# Designing a minibinder for ThiS, swap by swap

The target is the thiamine biosynthesis protein ThiS from a Gammaproteobacteria bacterium.

Target sequence: MVLVEFTPNLEKHLACPTQEVEGSSVREVLQACCEQNPELRSYILDDQNRIRKHIAVFVDGVIITDKIQQSDKVKDKSVVYVAQALSGG

Starting binder: SLSPSEERRALERLFEAFLRLLEEHGLSDYFEENPDLSAEEIKEALNEEIFEEFRELAEEYLDEDDEDYVQFLYDVFIIELWLRLRRRRAQ

Structure prediction before any mutation:
Amino acid sequence: MVLVEFTPNLEKHLACPTQEVEGSSVREVLQACCEQNPELRSYILDDQNRIRKHIAVFVDGVIITDKIQQSDKVKDKSVVYVAQALSGG
Amino acid sequence: SLSPSEERRALERLFEAFLRLLEEHGLSDYFEENPDLSAEEIKEALNEEIFEEFRELAEEYLDEDDEDYVQFLYDVFIIELWLRLRRRRAQ
């Protein structure tokens, strides 16, 4: 299981709590989160399923390298953090 | 395809410069000694002078002067620092 956390603004606005999902890549993890919270998709992904320019995704404290396909690997007990600007929301 | 790898490398260099900026202000030791700070509390500890110095670094490393985007990068780097401190605390 991979732990997924969101910035406080995302967590409150979308009712998207810290959750555990299955997945071996960031793409699989984010897809699982979006299946549970469909409104999340429009906030973090564009129409081509790329991470939006002002969204940052981290794996174990390190920003991902592939915003287009999110191919970065995750492992059991990894922590994925999804952030948008602290002041902008 | 992904945004240019050149932008990513410049962002990595900017993050390293941000960490050096914090060290020069004595904040690196403070944050390591206070690992329970939230990302917002870390941001509050960074005064306006540190943000203005960061703007200068963003201009130097990325030729970036869009204030909204510079503010976004600043927040992202604060979150990245916070996540790294959290990871060290959990060890």

All structures and binding outcomes here are computer predictions, not measurements.

## 1. S1K and L2F

Together, S1K and L2F are predicted to be harmless but bring no gain. They add a positive charge and an aromatic ring to the binder's N-terminal loop. Neither version is placed reliably on the target, so there are no contacts to compare. The starting binder remains the parent sequence, the best design so far, from which the next mutant is made.

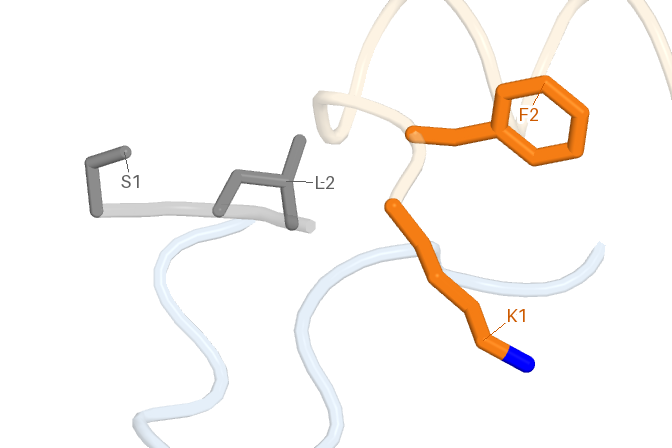
S1K and L2F, with the old binder overlaid on the new pose, old side chains in gray and new ones in orange; target residues, blue in close-ups, are too distant to appear. Only one of the repeated predictions is pictured each time, with dashes for its possible hydrogen bonds; some don't hold up in repeat predictions, and the text doesn't count them.

## 2. E7R

E7R is predicted to be harmful. It reverses a charge in the binder's first helix, but the binding geometry is uncertain both before and after, so contacts cannot explain the decline. The parent sequence stays as it is.

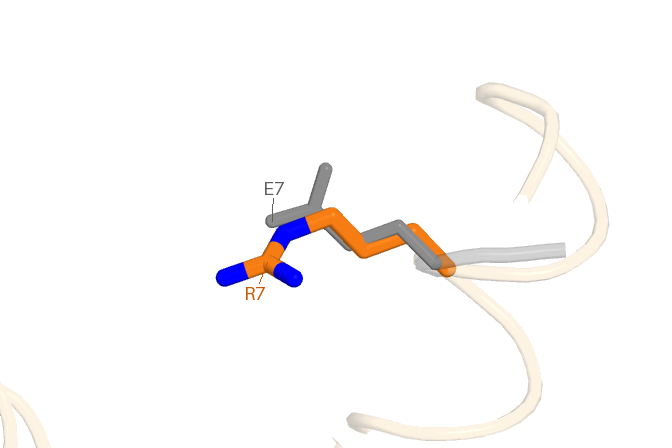
E7R, with the old binder overlaid on the new pose and no target residue near enough to show.

## 3. E40P and I79Q

The pair E40P and I79Q is predicted to be harmful and is dropped. Again, neither design docks convincingly. Proline could disturb helix 3, and glutamine makes helix 5 less hydrophobic, but these are inferences from general chemistry, and either swap could be responsible.

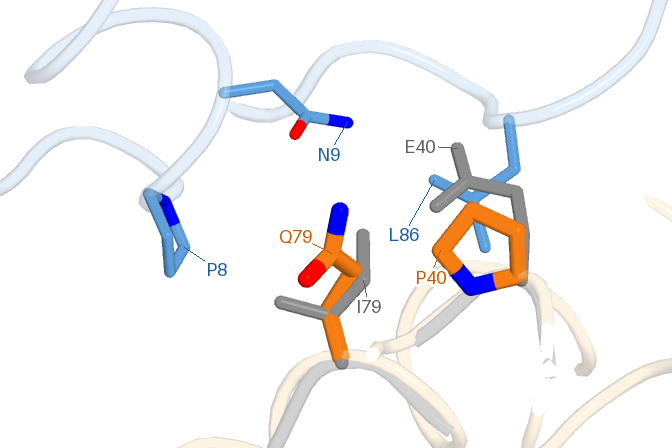
E40P and I79Q, with the old binder overlaid on the new pose, alongside target P8, N9 and L86.

## 4. L73M

L73M, in helix 5, is predicted to be helpful, and this mutant becomes the parent sequence. The binder now has a defined placement on the target, yet M73 makes no consistent contact with it. The benefit may be indirect, with flexible methionine letting the binder's helices settle differently than branched leucine does.

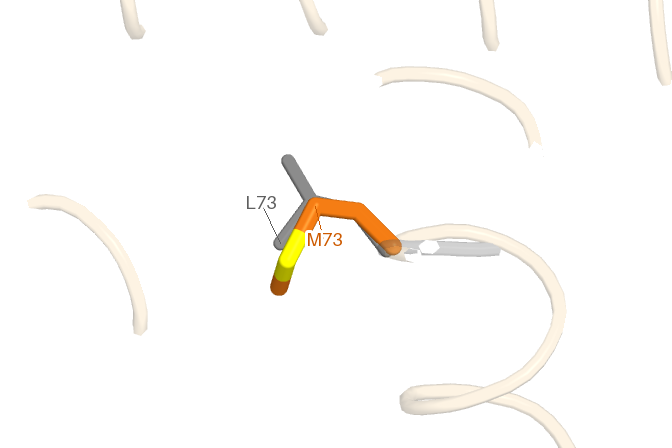
L73M, with the old binder overlaid on the new pose and no target residue within drawing range.

## 5. V76A

V76A is predicted to be very helpful and is carried forward. In the parent sequence, V76 on helix 5 rests against the target's hydrophobic F58 and I63, whereas alanine only grazes them. Elsewhere, binder E80 gains a hydrogen bond to the backbone of target I63, while binder D75 loses one to the backbone of target L86.

A plausible reading is that valine is too bulky here, and trimming it lets the helix sit in a way that suits its neighbors. More hydrophobic contact at one position need not make a better interface overall.

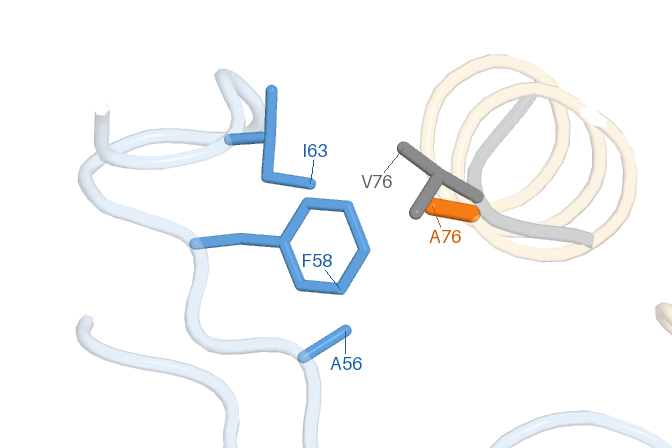
V76A beside target A56, F58 and I63.

## 6. E80D

Shortening the side chain with E80D is predicted to be very harmful, so the swap is rejected. Binder E80 lies against target F58, G61 and V62 and hydrogen-bonds to the I63 backbone. With aspartate, the binder no longer has a dependable placement. The charge is unchanged, which suggests that reach matters: with one methylene fewer, the side chain may fall short of that backbone.

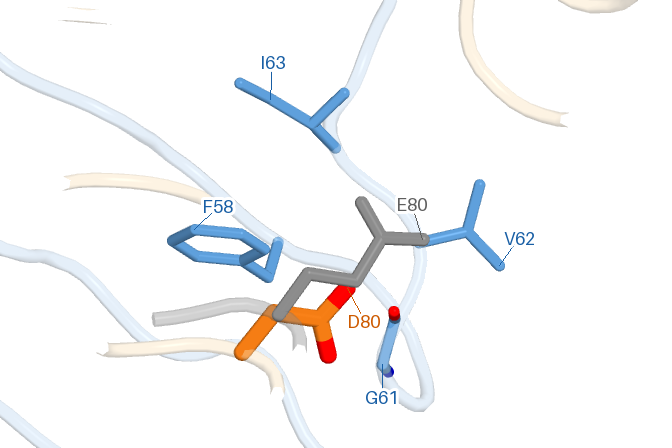
E80D with target F58, G61, V62 and I63.

## 7. F72W

The prediction for F72W is that it is very harmful, and phenylalanine stays. Binder F72, on helix 5, nestles against target I55, A56 and I63. Tryptophan still meets A56 and I63, reaches target H54 and K67, and forms hydrogen bonds to the backbone of K53 and I55.

That looks attractive locally, but the bond from binder E80 to target I63 disappears. The larger ring probably shifts the helix, giving up an arrangement worth more than the new contacts.

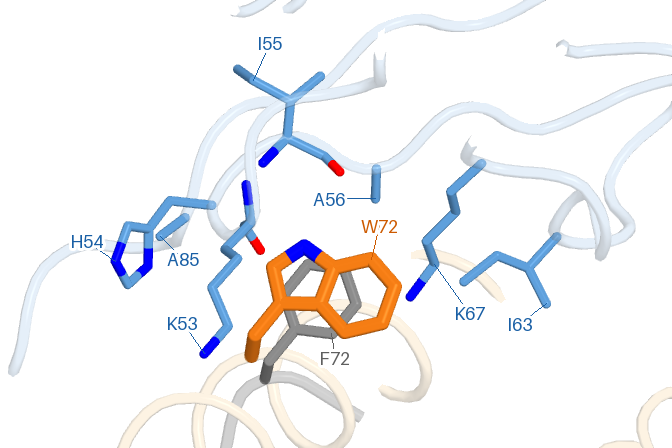
F72W among target K53, H54, I55, A56, I63 and K67.

## 8. E80Q

E80Q is predicted to be very helpful and joins the parent sequence. Glutamine has the same partners as glutamate, lying along target F58, G61 and V62 and hydrogen-bonding to the I63 backbone, so the contacts alone do not explain the gain.

Chemistry offers a possible reason. Glutamine keeps the reach that aspartate lacks, while avoiding the cost of stripping water from a charge next to a hydrophobic patch. Its amide can also both donate and accept hydrogen bonds, which suits an exposed stretch of backbone.

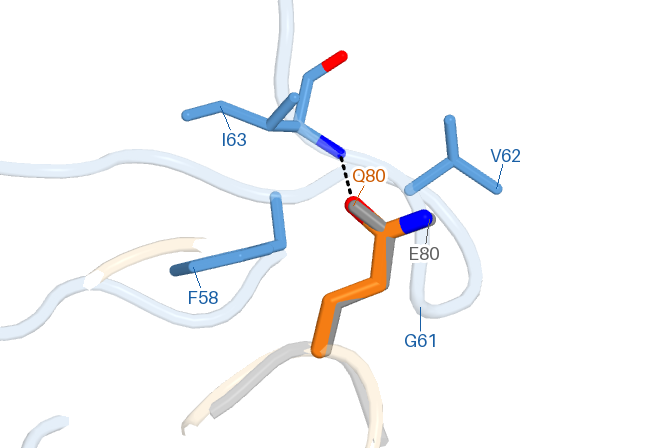
E80Q next to target F58, G61, V62 and I63.

## 9. Q80Y and R86F

Combining Q80Y with R86F is predicted to be very harmful, and neither is kept. In the parent sequence, Q80 bonds to the backbone of target I63, and R86, farther along helix 5, forms a salt bridge with target E5. The mutant cannot be positioned with any certainty. Tyrosine may be too large for the glutamine site, and phenylalanine cannot form a salt bridge, but the two effects cannot be separated here.

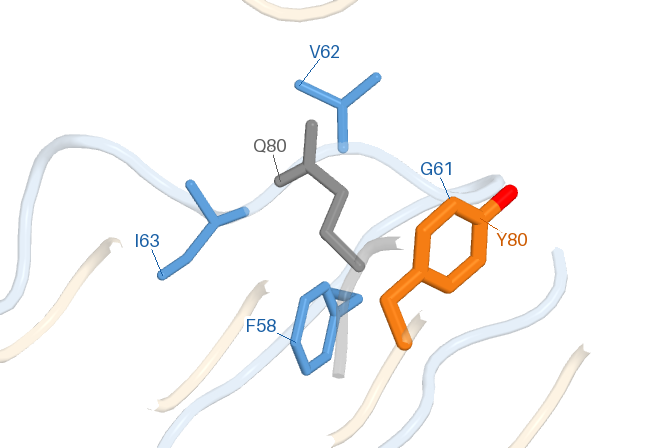
Q80Y with target F58, G61, V62 and I63.

## 10. K43R

K43R comes out as harmless in the prediction, without improving on the parent sequence, which keeps lysine. Either side chain at this helix 3 position leans on target L86, presumably through its aliphatic stem. Binder E40 and I79 lose their contacts with L86 in the mutant, suggesting some latitude in how that leucine is surrounded.

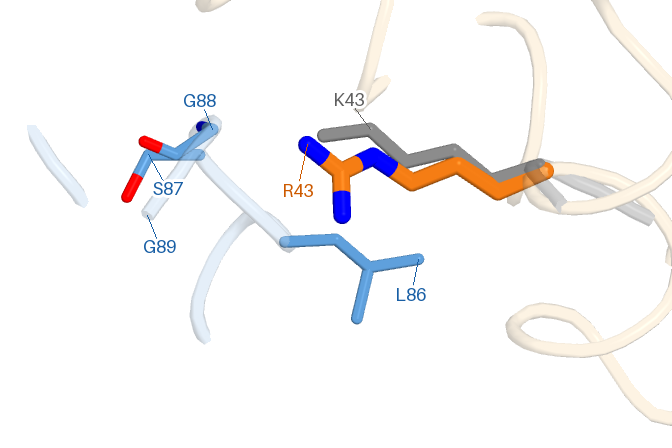
K43R near target L86, S87, G88 and G89.

## 11. P4L and E7R

P4L and E7R together are predicted to be helpful, and both enter the parent sequence. Neither original residue in helix 1 engages the target consistently. Now binder L4 sits against target T65 and D66, and R7 also meets T65, extending the interface along this loop.

Leucine offers a longer nonpolar side chain, and arginine may suit the surroundings of acidic D66, although no salt bridge is seen. E7R alone is predicted to be harmful in mutant 2, but that binder has no settled placement, so the comparison cannot tell us which swap earns the credit here.

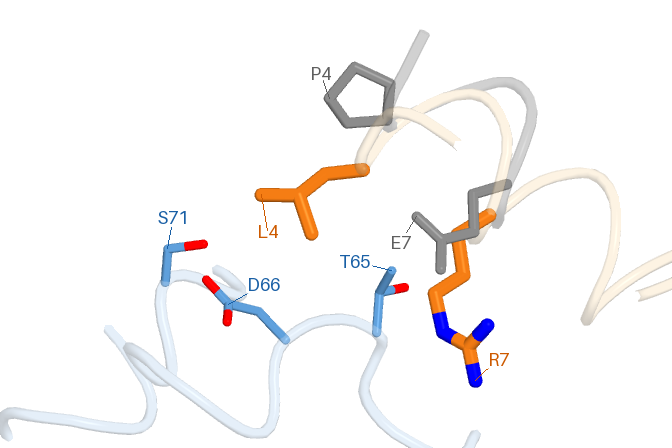
P4L and E7R alongside target T65, D66 and S71.

## 12. E44A

E44A is predicted to be harmless, with no advantage, and is not adopted. This helix 3 position has no lasting contact with the target as either glutamate or alanine, which fits the lack of effect from removing its charge.

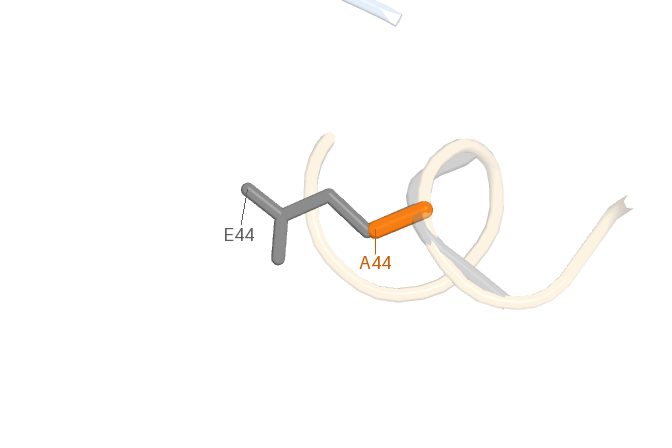
E44A, with no target residue close enough to draw.

## 13. R84Q

With R84Q, the predicted effect is neutral, and the parent sequence is unchanged. Binder R84 on helix 5 has no regular partner on the target, while glutamine gains a hydrogen bond to the backbone of target G61. The new bond may simply replace one with water, leaving little net benefit.

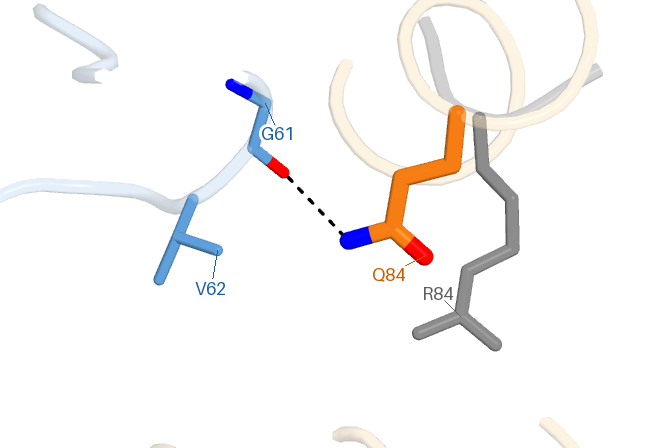
R84Q beside target G61 and V62.

## 14. E60K

The charge reversal E60K is predicted to be harmless but no better, so glutamate stays. Neither residue at this position in the binder's helix 4 holds a contact with the target, and its charge appears to matter little.

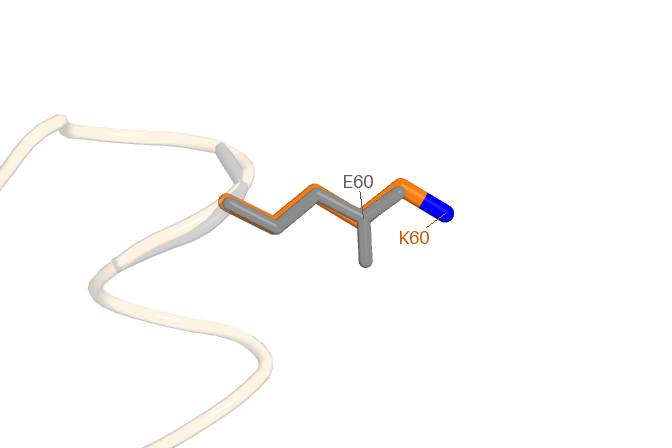
E60K, with no target residue near enough to appear.

## 15. E40A

E40A leaves predicted binding about where it is, a harmless swap that is not retained. Binder E40 on helix 3 only brushes target L86 and S87, and alanine gives up even that. These glancing contacts seem dispensable.

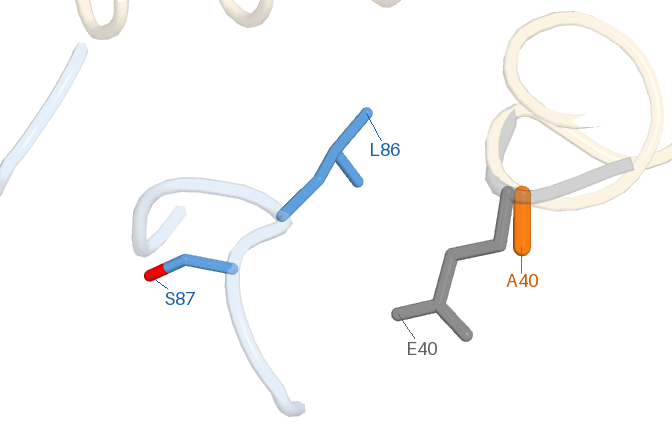
E40A near target L86 and S87.

## 16. A39P

A39P is predicted to be harmless, though it does not displace the parent sequence. Both alanine and proline rest against target L86. Proline often disrupts helices, but position 39 lies near the start of the binder's helix 3, where its ring is probably easier to accommodate.

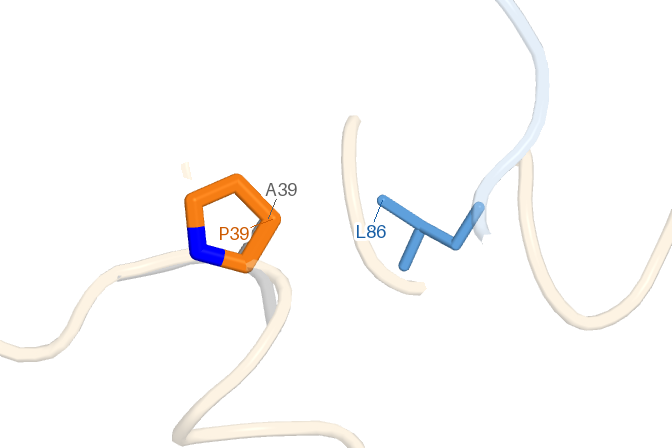
A39P next to target L86.

## 17. A39P and R89A

Pairing A39P with R89A is predicted to be neutral, and neither swap is carried forward. Proline again preserves the contact with target L86, while binder position 89, near the end of helix 5, has no persistent target contact in either form. Since A39P alone is also harmless, R89 seems to contribute little.

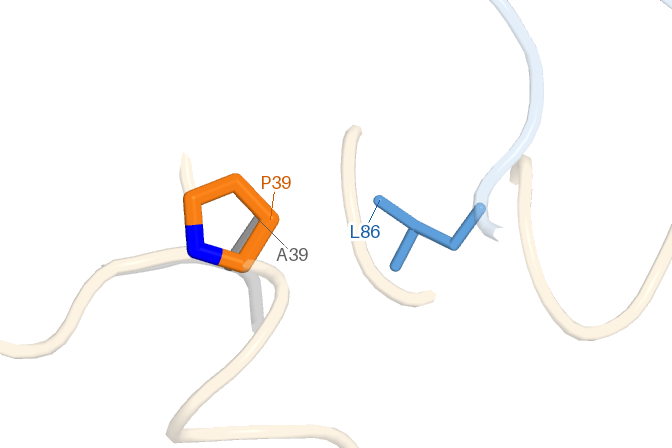
A39P in the double mutant, with target L86.

## What ThiS wants from a binder

The best design overall is mutant 11, which carries P4L, E7R, L73M, V76A and E80Q. Its predicted binding is far better than that of the starting binder, and its interface is modelled with confidence.

Final sequence: SLSLSERRRALERLFEAFLRLLEEHGLSDYFEENPDLSAEEIKEALNEEIFEEFRELAEEYLDEDDEDYVQFMYDAFIIQLWLRLRRRRAQ

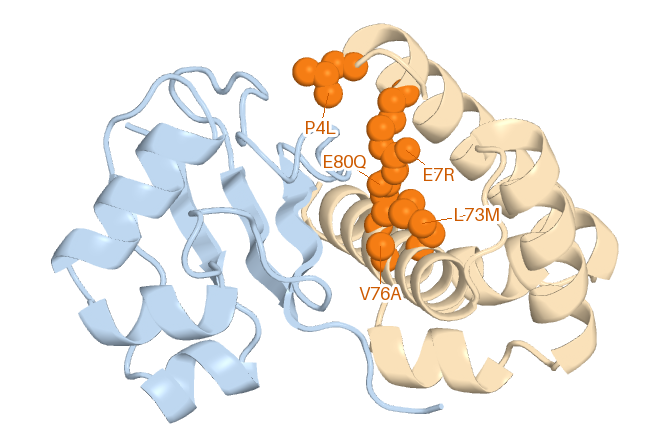
The final complex, with the target in pale blue, the binder in pale orange and side chains that differ from the start as orange spheres.

The predictions favor a helix laid across the target's hydrophobic surface around A56, F58, I63 and Y81. On helix 5, binder F72 covers target H54, I55, A56 and I63. Binder I79 and L83 both meet target F58 and Y81, and binder W82 also lies against Y81.

The clearest preferences on that helix concern size and polarity. Position 76 favors small alanine over valine, and position 72 favors phenylalanine over tryptophan. Position 80 does best with glutamine, which is neutral and long enough to hydrogen-bond to the target's I63 backbone. Methionine is favored at 73, apparently for indirect reasons.

Around this core, binder A39, K43, D75, I78 and I79 enclose target L86, with proline tolerated at 39 and arginine at 43. Binder L4, R7 and R8 meet the target loop at T65, where L4 and R7 are favored as a pair. Binder R86 supplies a positive partner for target E5, although its individual value is untested.

The predictions argue against extra bulk at 72 or 76, against an acid at 80, especially a short one, and against aromatic residues at 80 and 86 together. They show little to gain from the swaps tried at binder positions 40, 44, 60, 84 and 89. Above all, they favor preserving the fit of helix 5 and its bond to target I63 over collecting extra contacts.